The target is PRTRC system protein C from Cyanobacteriota, or possibly one domain of it: MTSKKKVLISFEGQQHPVDEEIANDDNELRKLLTTYYPDCANADIIRKPGELITVAKRNGSKGVK

The starting design is a 94-residue minibinder: SERMAIRREMRAILLEHRRIVKRLKRRGASDRDYRRAAREFKRNMRRLIRRIRGGEYGGFSNEELMSIFLEAAEDDEPLVFFPAHIALSRVLNQ

Folding the sequences together gives this model.
Amino acid sequence: MTSKKKVLISFEGQQHPVDEEIANDDNELRKLLTTYYPDCANADIIRKPGELITVAKRNGSKGVK
Amino acid sequence: SERMAIRREMRAILLEHRRIVKRLKRRGASDRDYRRAAREFKRNMRRLIRRIRGGEYGGFSNEELMSIFLEAAEDDEPLVFFPAHIALSRVLNQ
Repeated sequence: MTSKKKVLISFEGQQHPVDEEIANDDNELRKLLTTYYPDCANADIIRKPGELITVAKRNGSKGVK
Repeated sequence: SERMAIRREMRAILLEHRRIVKRLKRRGASDRDYRRAAREFKRNMRRLIRRIRGGEYGGFSNEELMSIFLEAAEDDEPLVFFPAHIALSRVLNQ
């Protein structure tokens, strides 16, 4: 039995737990996000020391709520 | 307890969503199908939250409701868990 560690990411101003291995892989995180939110295909994944991983949509994109 | 009753209802909604996602994975379904499934989950969760806030259960804070959801969803894979958590977050902030 293996317990999977989750880390928080920031998306649309809210925090969401994501499996650590997905959160730490830009391609996997983008794939998961884009499955549900197509305008995340070109989103910025921002990784700053001491801050949560942040997914920011690019200017001009419109998302479904 | 009312907390356990809420957990059971959230678990039922999660189990149905899990069944749908499993079927979509098996048949190689499109992103549109996954998004439709996530919207249906969100509608079911919204109906439950409205019942709770309408007095079917005692007062529960958003933090308590999210805590109950996290217990109900403990073992779910990312394709099930991630859209479900976002959906509940959005419902609770409405």

The site on the target has a helical part, including Leu32, Leu33, Thr35 and Tyr36, followed by Tyr37 in a loop, and a strand part, including Lys6, Phe11 and His16 through Asp19. The binder's second helix lies against the helical part, and its fourth helix spans both.

All structures and binding effects here are inferred by computation, not observed. Each mutant of the binder is made from the running best, and its mutations carry forward only if predicted binding improves.

## Mutant 1: position 31

We begin with aspartate 31 to asparagine, in the second helix, where the aspartate rests against target Thr35. Predicted affinity following this mutation turns out higher, and Asn31 is kept.

Asn31 touches the same threonine, while binder Arg35 loses its hydrogen bonds to the target backbone. These contacts do not explain the gain, though a neutral amide may be cheaper to bury than a charge.

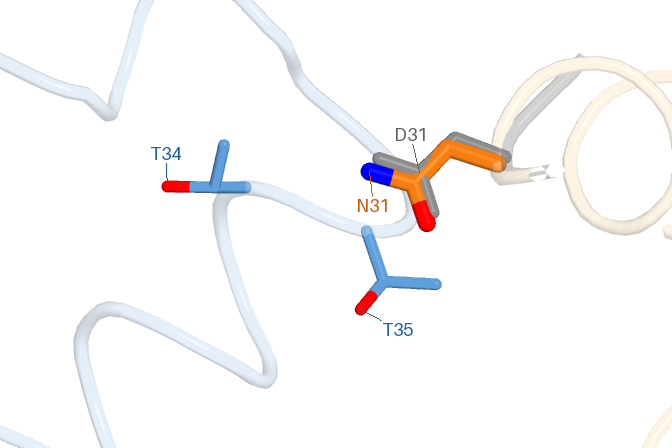
Aspartate 31 to asparagine beside target Thr34 and Thr35, with the old side chain gray, the new one orange and target residues blue. These views use one predicted model apiece and draw its polar contacts as dashes; the text follows the consensus of the predictions, so the two can differ.

## Mutant 2: positions 81 and 82

Next come phenylalanine 81 to tyrosine and phenylalanine 82 to leucine, in the fourth helix. The first ring touches target Lys6 and Pro17, the second target Ile9, Val18, Leu32 and Leu33. Against the target, the pair makes for a better predicted binder, and both carry forward.

Tyr81 trades target Pro17 for Val18 and hydrogen-bonds to target Asp19, while Leu82 trades target Ile9 for His16. Either the new hydrogen bonds or leucine's fit among hydrophobic neighbours could be responsible.

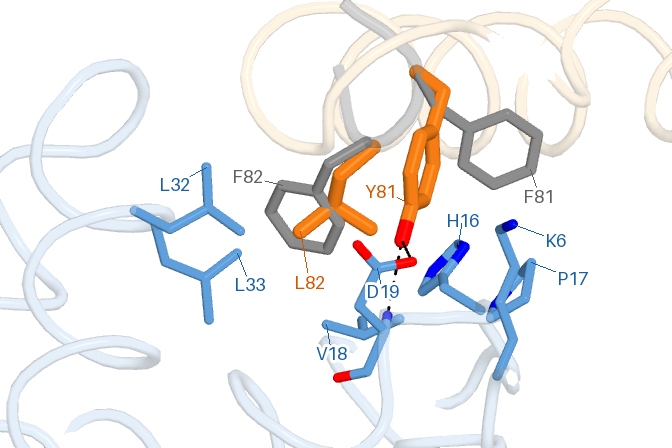
Phenylalanine 81 to tyrosine and phenylalanine 82 to leucine, with target His16, Val18, Asp19, Leu32 and Leu33.

## Mutant 3: positions 83 and 93

This mutant changes proline 83 to phenylalanine and asparagine 93 to leucine. The proline touches target Tyr36, and the asparagine hydrogen-bonds to target Gln14. Versus the running best, it is predicted to be about an equally good binder.

Phe83 reaches target Tyr36 and Tyr37, and binder His17 gains a hydrogen bond to that Tyr36. However, binder Leu79 loses its backbone bond there, and the bond to target Gln14 disappears. Gains and losses may cancel.

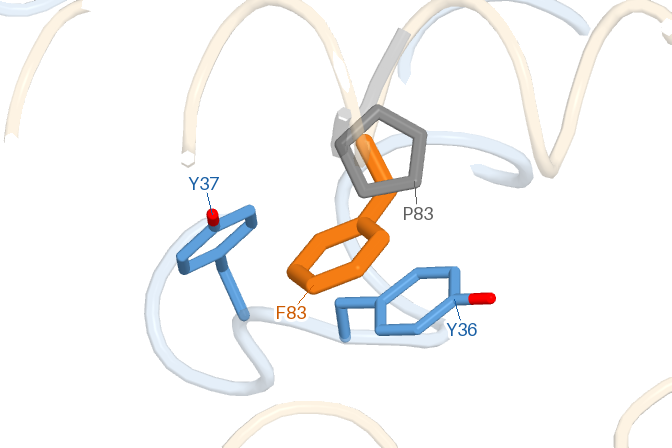
Proline 83 to phenylalanine, with target Tyr36 and Tyr37.

## Mutant 4: positions 17 and 81

Now take histidine 17 to phenylalanine, in the first helix, with tyrosine 81 to phenylalanine. The histidine only grazes target Tyr36; the tyrosine touches target Lys6 and Val18 and bonds to target Asp19. With these mutations, the binder is expected to bind more tightly, and it becomes the running best.

Phe17 settles against target Tyr36, while Phe81 resumes its starting contacts. Aromatic packing plausibly helps, although neither mutation is tested alone. The hydrogen bonds to target Asp19 appear dispensable.

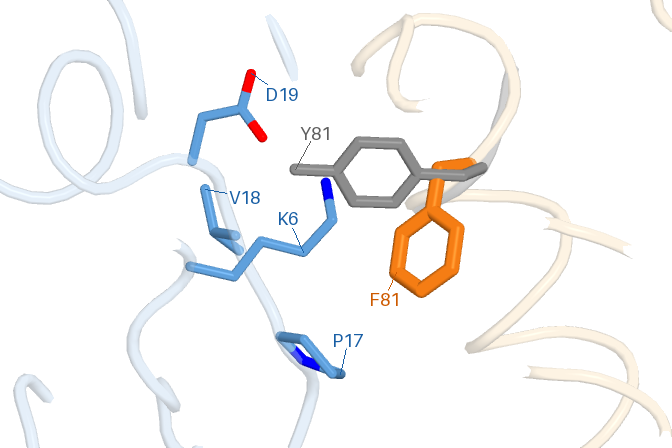
Tyrosine 81 to phenylalanine, with target Lys6, Pro17, Val18 and Asp19.

## Mutant 5: positions 31 and 86

Asparagine 31 to methionine accompanies isoleucine 86 to glycine. The asparagine touches target Thr35; the isoleucine, in the fourth helix, sits among target Phe11, His16 and Tyr37. The pair seems to diminish predicted affinity greatly.

Met31 adds target Thr34, but Gly86 holds no lasting contact, and binder His85 loses its hydrogen bond to target His16. The likelier cause is glycine, which leaves the space between three rings empty and tends to destabilize helices.

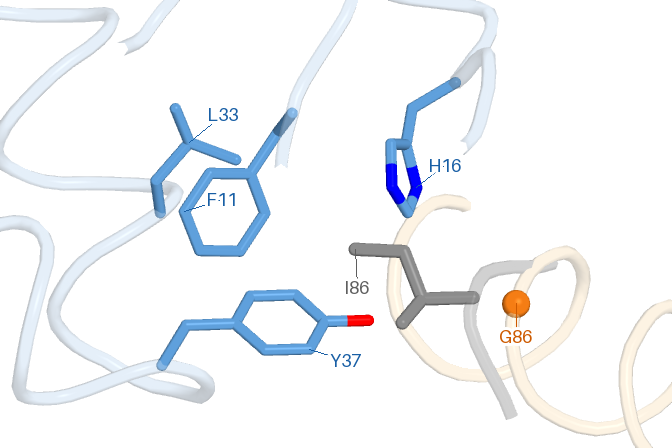
Isoleucine 86 to glycine, with target Phe11, His16, Leu33 and Tyr37.

## Mutant 6: positions 78 and 85

Consider proline 78 to glutamine with histidine 85 to leucine. The proline touches target Asp19 and Ile22; the histidine lies against target His16 and Pro17, hydrogen-bonding to the former. Owing to these mutations, the modelled complex weakens sharply.

Gln78 adds target Val18, and Leu85 keeps the packing but cannot form the hydrogen bond. Losing that bond, or proline's rigidity early in the fourth helix, may be the cost.

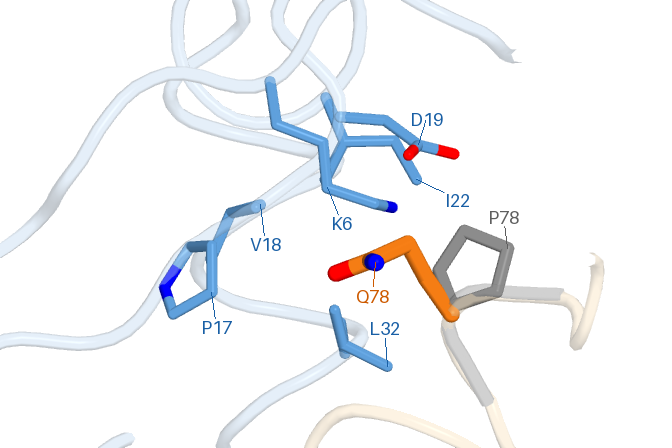
Proline 78 to glutamine, with target Val18, Asp19 and Ile22.

## Mutant 7: position 89

Serine 89 to asparagine enlarges a fourth-helix residue that just brushes target His16. Computed affinity following the mutation turns out essentially unchanged.

Asn89 makes fuller contact with that histidine, but binder Asn93 loses its hydrogen bond to target Gln14, perhaps an even trade.

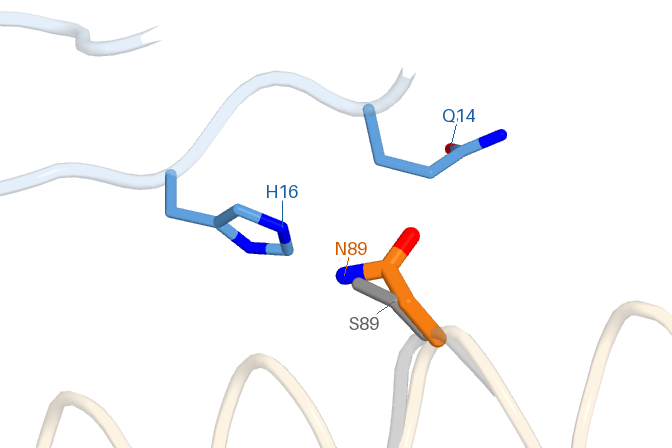
Serine 89 to asparagine, with target Gln14 and His16.

## Mutant 8: position 34

Tyrosine 34 to leucine replaces a second-helix ring lying on target Thr35 and Tyr36. Against the target, this makes for a binder of similar predicted strength.

Leu34 retains only target Tyr36, while binder Arg35 regains hydrogen bonds to the target backbone. A smaller hydrophobic group apparently suffices.

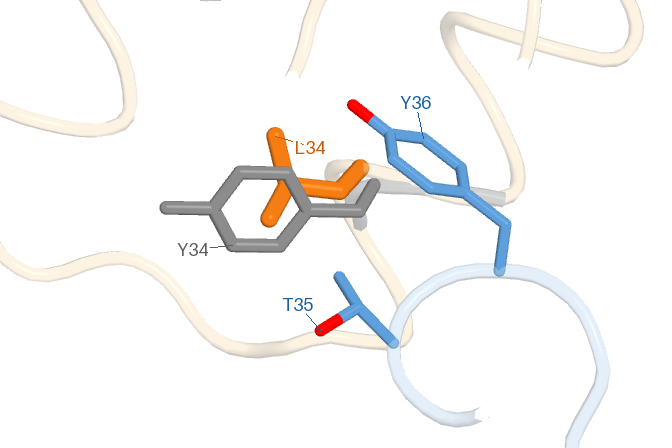
Tyrosine 34 to leucine, with target Thr35 and Tyr36.

## Mutant 9: positions 21 and 82

Valine 21 to leucine comes with leucine 82 to phenylalanine. The first-helix valine scarcely reaches target Tyr36, whereas Leu82 touches target His16, Val18, Leu32 and Leu33. Versus the running best, this mutant is predicted to be the weaker binder.

Leu21 remains marginal. Phe82 gains target Ile9 and Tyr37 but loses target His16, and binder Phe17 leaves target Tyr36. Together with mutant 2, this suggests that leucine fits position 82 better than a bulky ring, though neither comparison isolates it.

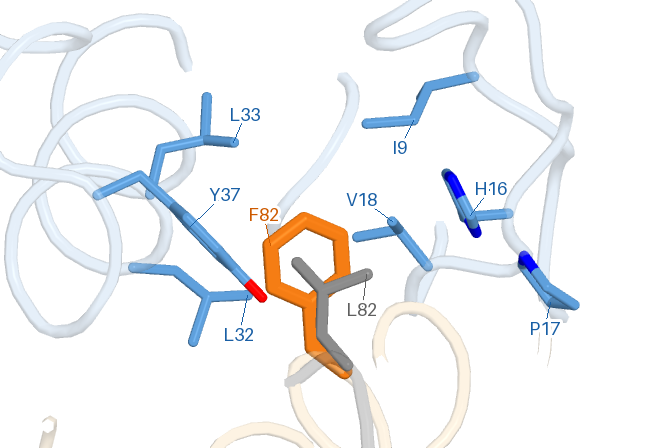
Leucine 82 to phenylalanine, with target Ile9, His16, Val18, Leu32, Leu33 and Tyr37.

## Mutant 10: position 76

Aspartate 76 to tyrosine alters a loop residue in glancing contact with target Lys6. With this mutation, the binder is expected to bind about as tightly.

Tyr76 finds no stable partner on the target, so the position probably lies outside the working interface.

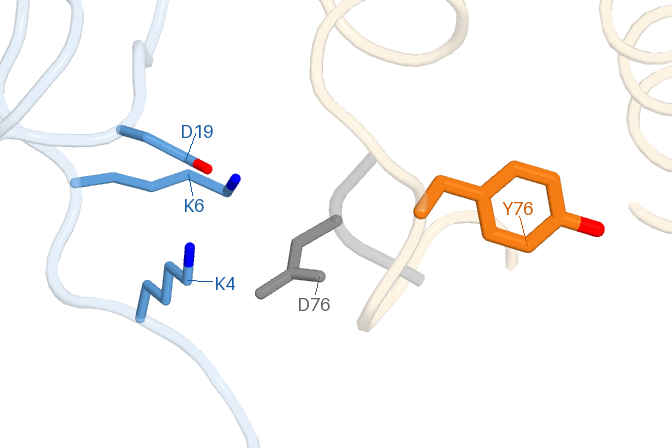
Aspartate 76 to tyrosine, with target Lys4, Lys6 and Asp19.

## Mutant 11: positions 76 and 79

Here aspartate 76 to threonine joins leucine 79 to lysine. The aspartate grazes target Lys6; the fourth-helix leucine touches target Thr35 and Tyr36, its backbone hydrogen-bonding to the latter. The pair seems to leave predicted affinity intact.

Thr76 stays peripheral. Lys79 shifts to target Leu32 and preserves the backbone bond, which needs no particular side chain and may explain the tolerance.

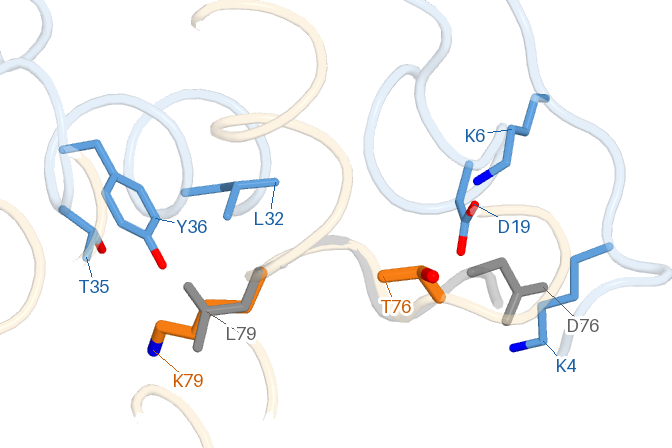
Aspartate 76 to threonine and leucine 79 to lysine, with target Lys6, Leu32, Thr35 and Tyr36.

## Mutant 12: positions 83 and 86

Proline 83 to glycine is paired with isoleucine 86 to valine. The proline rests on target Tyr36, the isoleucine on target Phe11, His16 and Tyr37. Owing to these mutations, the complex is predicted to weaken greatly.

Gly83 hardly reaches target Tyr36, Val86 keeps only target Tyr37, and binder Arg90 loses its salt bridge to target Glu12. Shrinking two side chains probably leaves the interface underfilled.

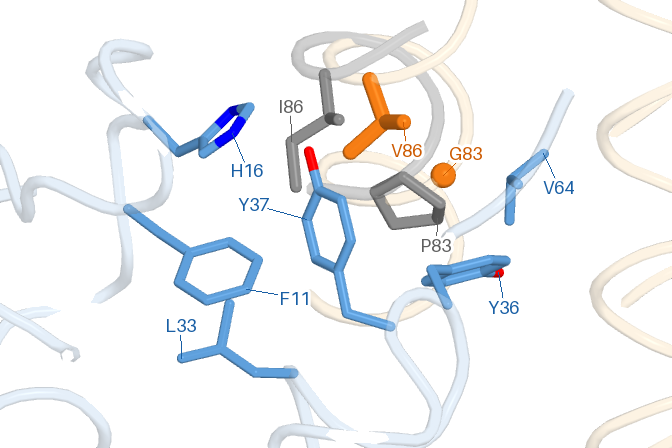
Proline 83 to glycine and isoleucine 86 to valine, with target Phe11, His16, Tyr36 and Tyr37.

## Mutant 13: position 35

Arginine 35 to valine changes a second-helix residue that leans on target Tyr36 and Pro38. Predicted affinity afterwards turns out about the same.

Val35 keeps target Tyr36, and binder Asn31 gains hydrogen bonds to the target backbone. Arginine's length and charge seem unnecessary here.

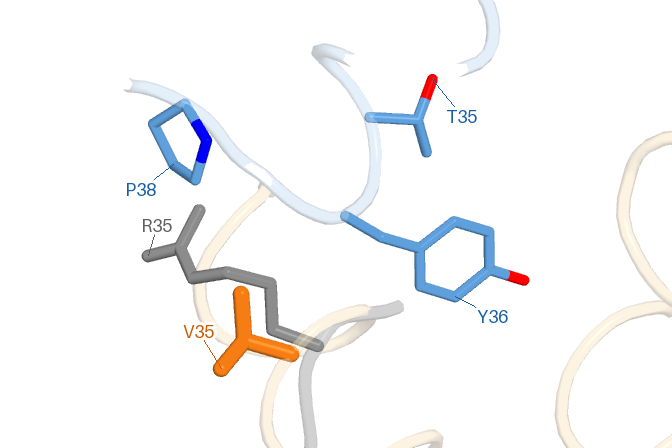
Arginine 35 to valine, with target Thr35, Tyr36 and Pro38.

## Mutant 14: positions 85 and 86

Now combine histidine 85 to lysine with isoleucine 86 to tryptophan. The histidine bonds to target His16 and touches target Pro17; the isoleucine meets target Phe11, His16 and Tyr37. The combination makes for a far worse predicted binder.

Lys85 bonds instead to the backbone of target Gln15. Trp86 keeps all three ring partners and adds target Glu12, but binder Leu82 loses target Val18. Tryptophan may wedge the surfaces apart, and losing the histidine's bond may also matter.

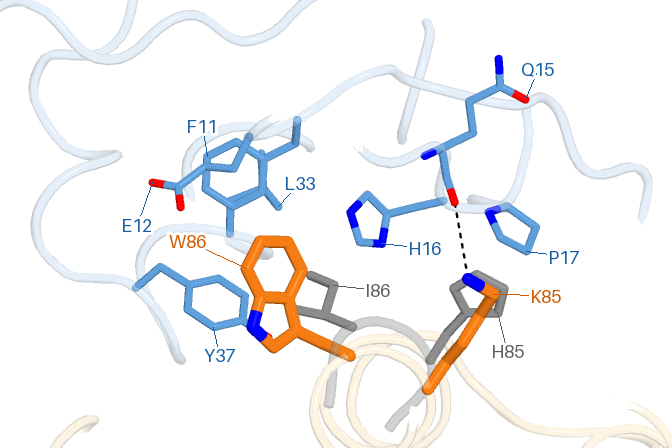
Histidine 85 to lysine and isoleucine 86 to tryptophan, with target Phe11, Glu12, Gln15, His16 and Tyr37.

## Mutant 15: positions 78 and 86

Proline 78 to glutamine returns, with isoleucine 86 to threonine. The proline touches target Asp19 and Ile22, the isoleucine its three target rings. Versus the running best, this mutant is expected to be much the weaker binder.

Gln78 hydrogen-bonds to the backbone of target Pro17 and Asp19. Thr86 bonds to target His16, while binder His85 loses its bond there. The new polar contacts probably cannot repay the hydrophobic packing lost at position 86, and removing proline may add to the cost.

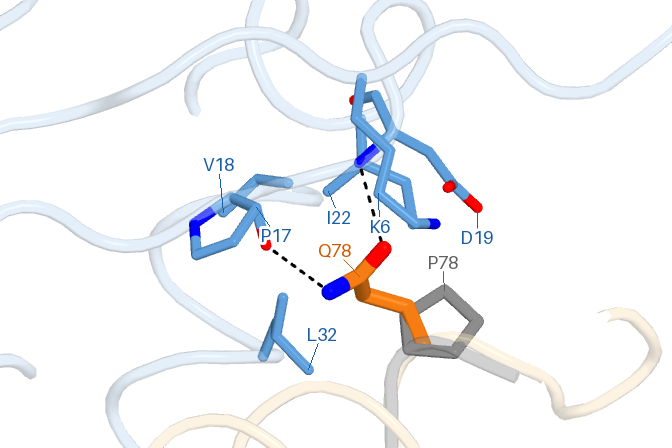
Proline 78 to glutamine, with target Pro17, Val18, Asp19, Ile22 and Leu32.

## Mutant 16: positions 34 and 76

Tyrosine 34 to phenylalanine accompanies aspartate 76 to leucine. The tyrosine touches target Thr35 and Tyr36, and the aspartate skims target Lys6. With both mutations, the binder is expected to bind about as tightly.

Phe34 keeps both contacts, suggesting that the hydroxyl adds little, and Leu76 does not settle on the target.

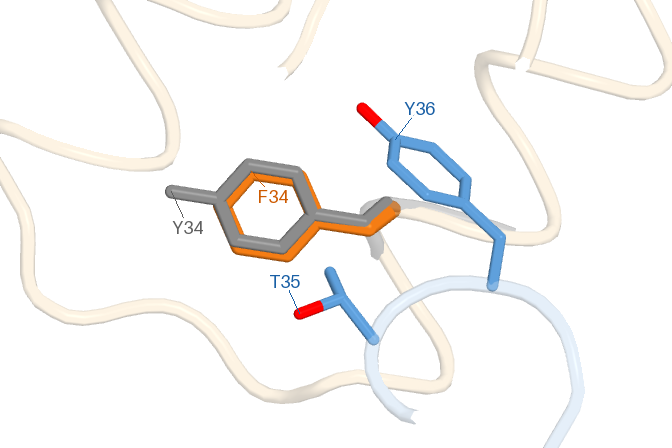
Tyrosine 34 to phenylalanine, with target Thr35 and Tyr36.

## Mutant 17: positions 79 and 90

Take leucine 79 to tyrosine with arginine 90 to glycine. The leucine contacts target Thr35 and Tyr36, and the arginine forms a salt bridge with target Glu12. The pair seems to leave computed affinity intact.

Tyr79 touches target Leu32 and Thr35 and retains the backbone bond to target Tyr36. Gly90 gives up the salt bridge, which may be worth little because water competes for both charges.

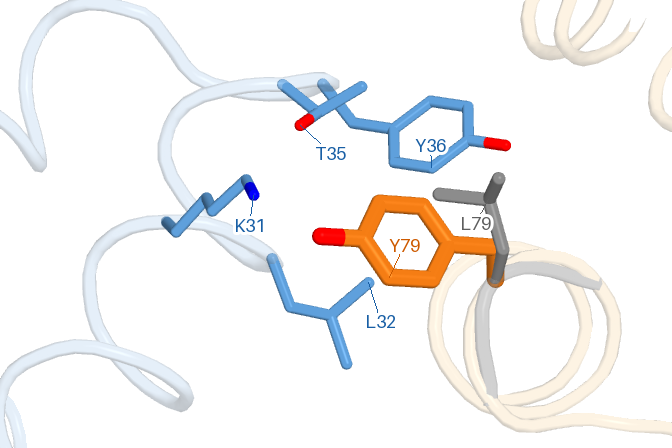
Leucine 79 to tyrosine, with target Leu32, Thr35 and Tyr36.

## Mutant 18: position 86

Isoleucine 86 to leucine moves one branch of the side chain lying among target Phe11, His16 and Tyr37. Owing to this mutation, the modelled complex weakens.

Leu86 keeps the same partners, yet binder Leu82 loses target Val18, as in every mutant at position 86. Since this mutation stands alone and preserves size, shape itself appears to matter.

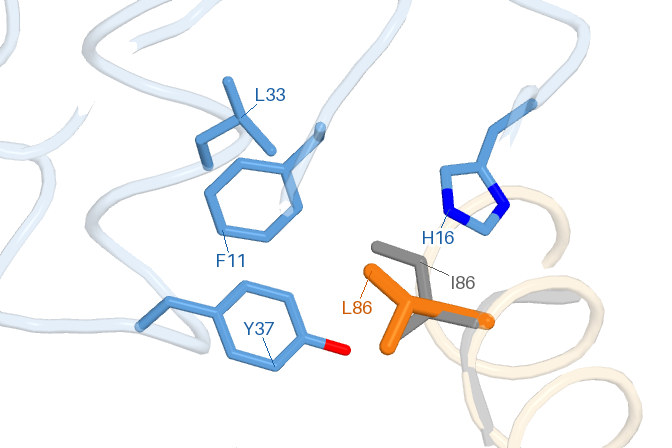
Isoleucine 86 to leucine, with target Phe11, His16, Leu33 and Tyr37.

## What the predictions favor

The best design overall is mutant 4, predicted to bind far better than the start. It carries histidine 17 to phenylalanine, aspartate 31 to asparagine and phenylalanine 82 to leucine, with position 81 back at phenylalanine.

Its sequence is: SERMAIRREMRAILLEFRRIVKRLKRRGASNRDYRRAAREFKRNMRRLIRRIRGGEYGGFSNEELMSIFLEAAEDDEPLVFLPAHIALSRVLNQ

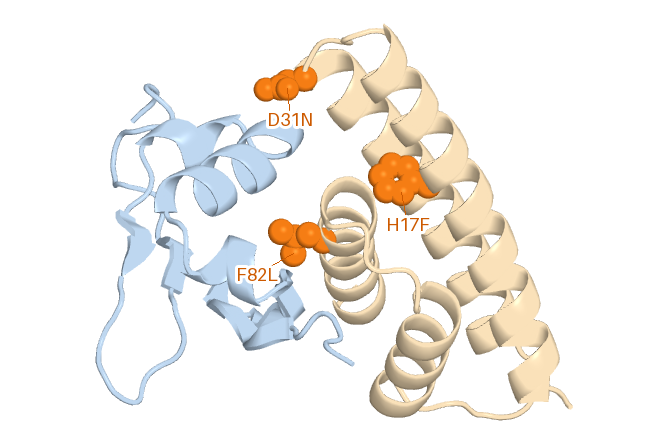
The whole final complex, with the target pale blue, the binder pale orange and side chains that differ from the start as orange spheres.

The predictions favor a closely fitted fourth helix. Binder position 86 gives the clearest evidence, preferring isoleucine among target Phe11, His16 and Tyr37. Paired mutations also point, less certainly, to leucine at binder position 82, a hydrogen-bonding histidine at 85 and proline at 78. Facing the target's helix, the predictions favor neutral asparagine over aspartate at binder position 31, and probably phenylalanine at 17 against target Tyr36.

Binder positions 34, 35, 76, 79, 89, 90 and 93 tolerate the substitutions tried, without predicted gain. The changes to avoid are shrinking, enlarging, reshaping or adding polarity to binder Ile86, and probably replacing binder His85 or Pro78 or restoring the ring at 82. In these models, extra contacts and hydrogen bonds do not make up for disturbing that central fit.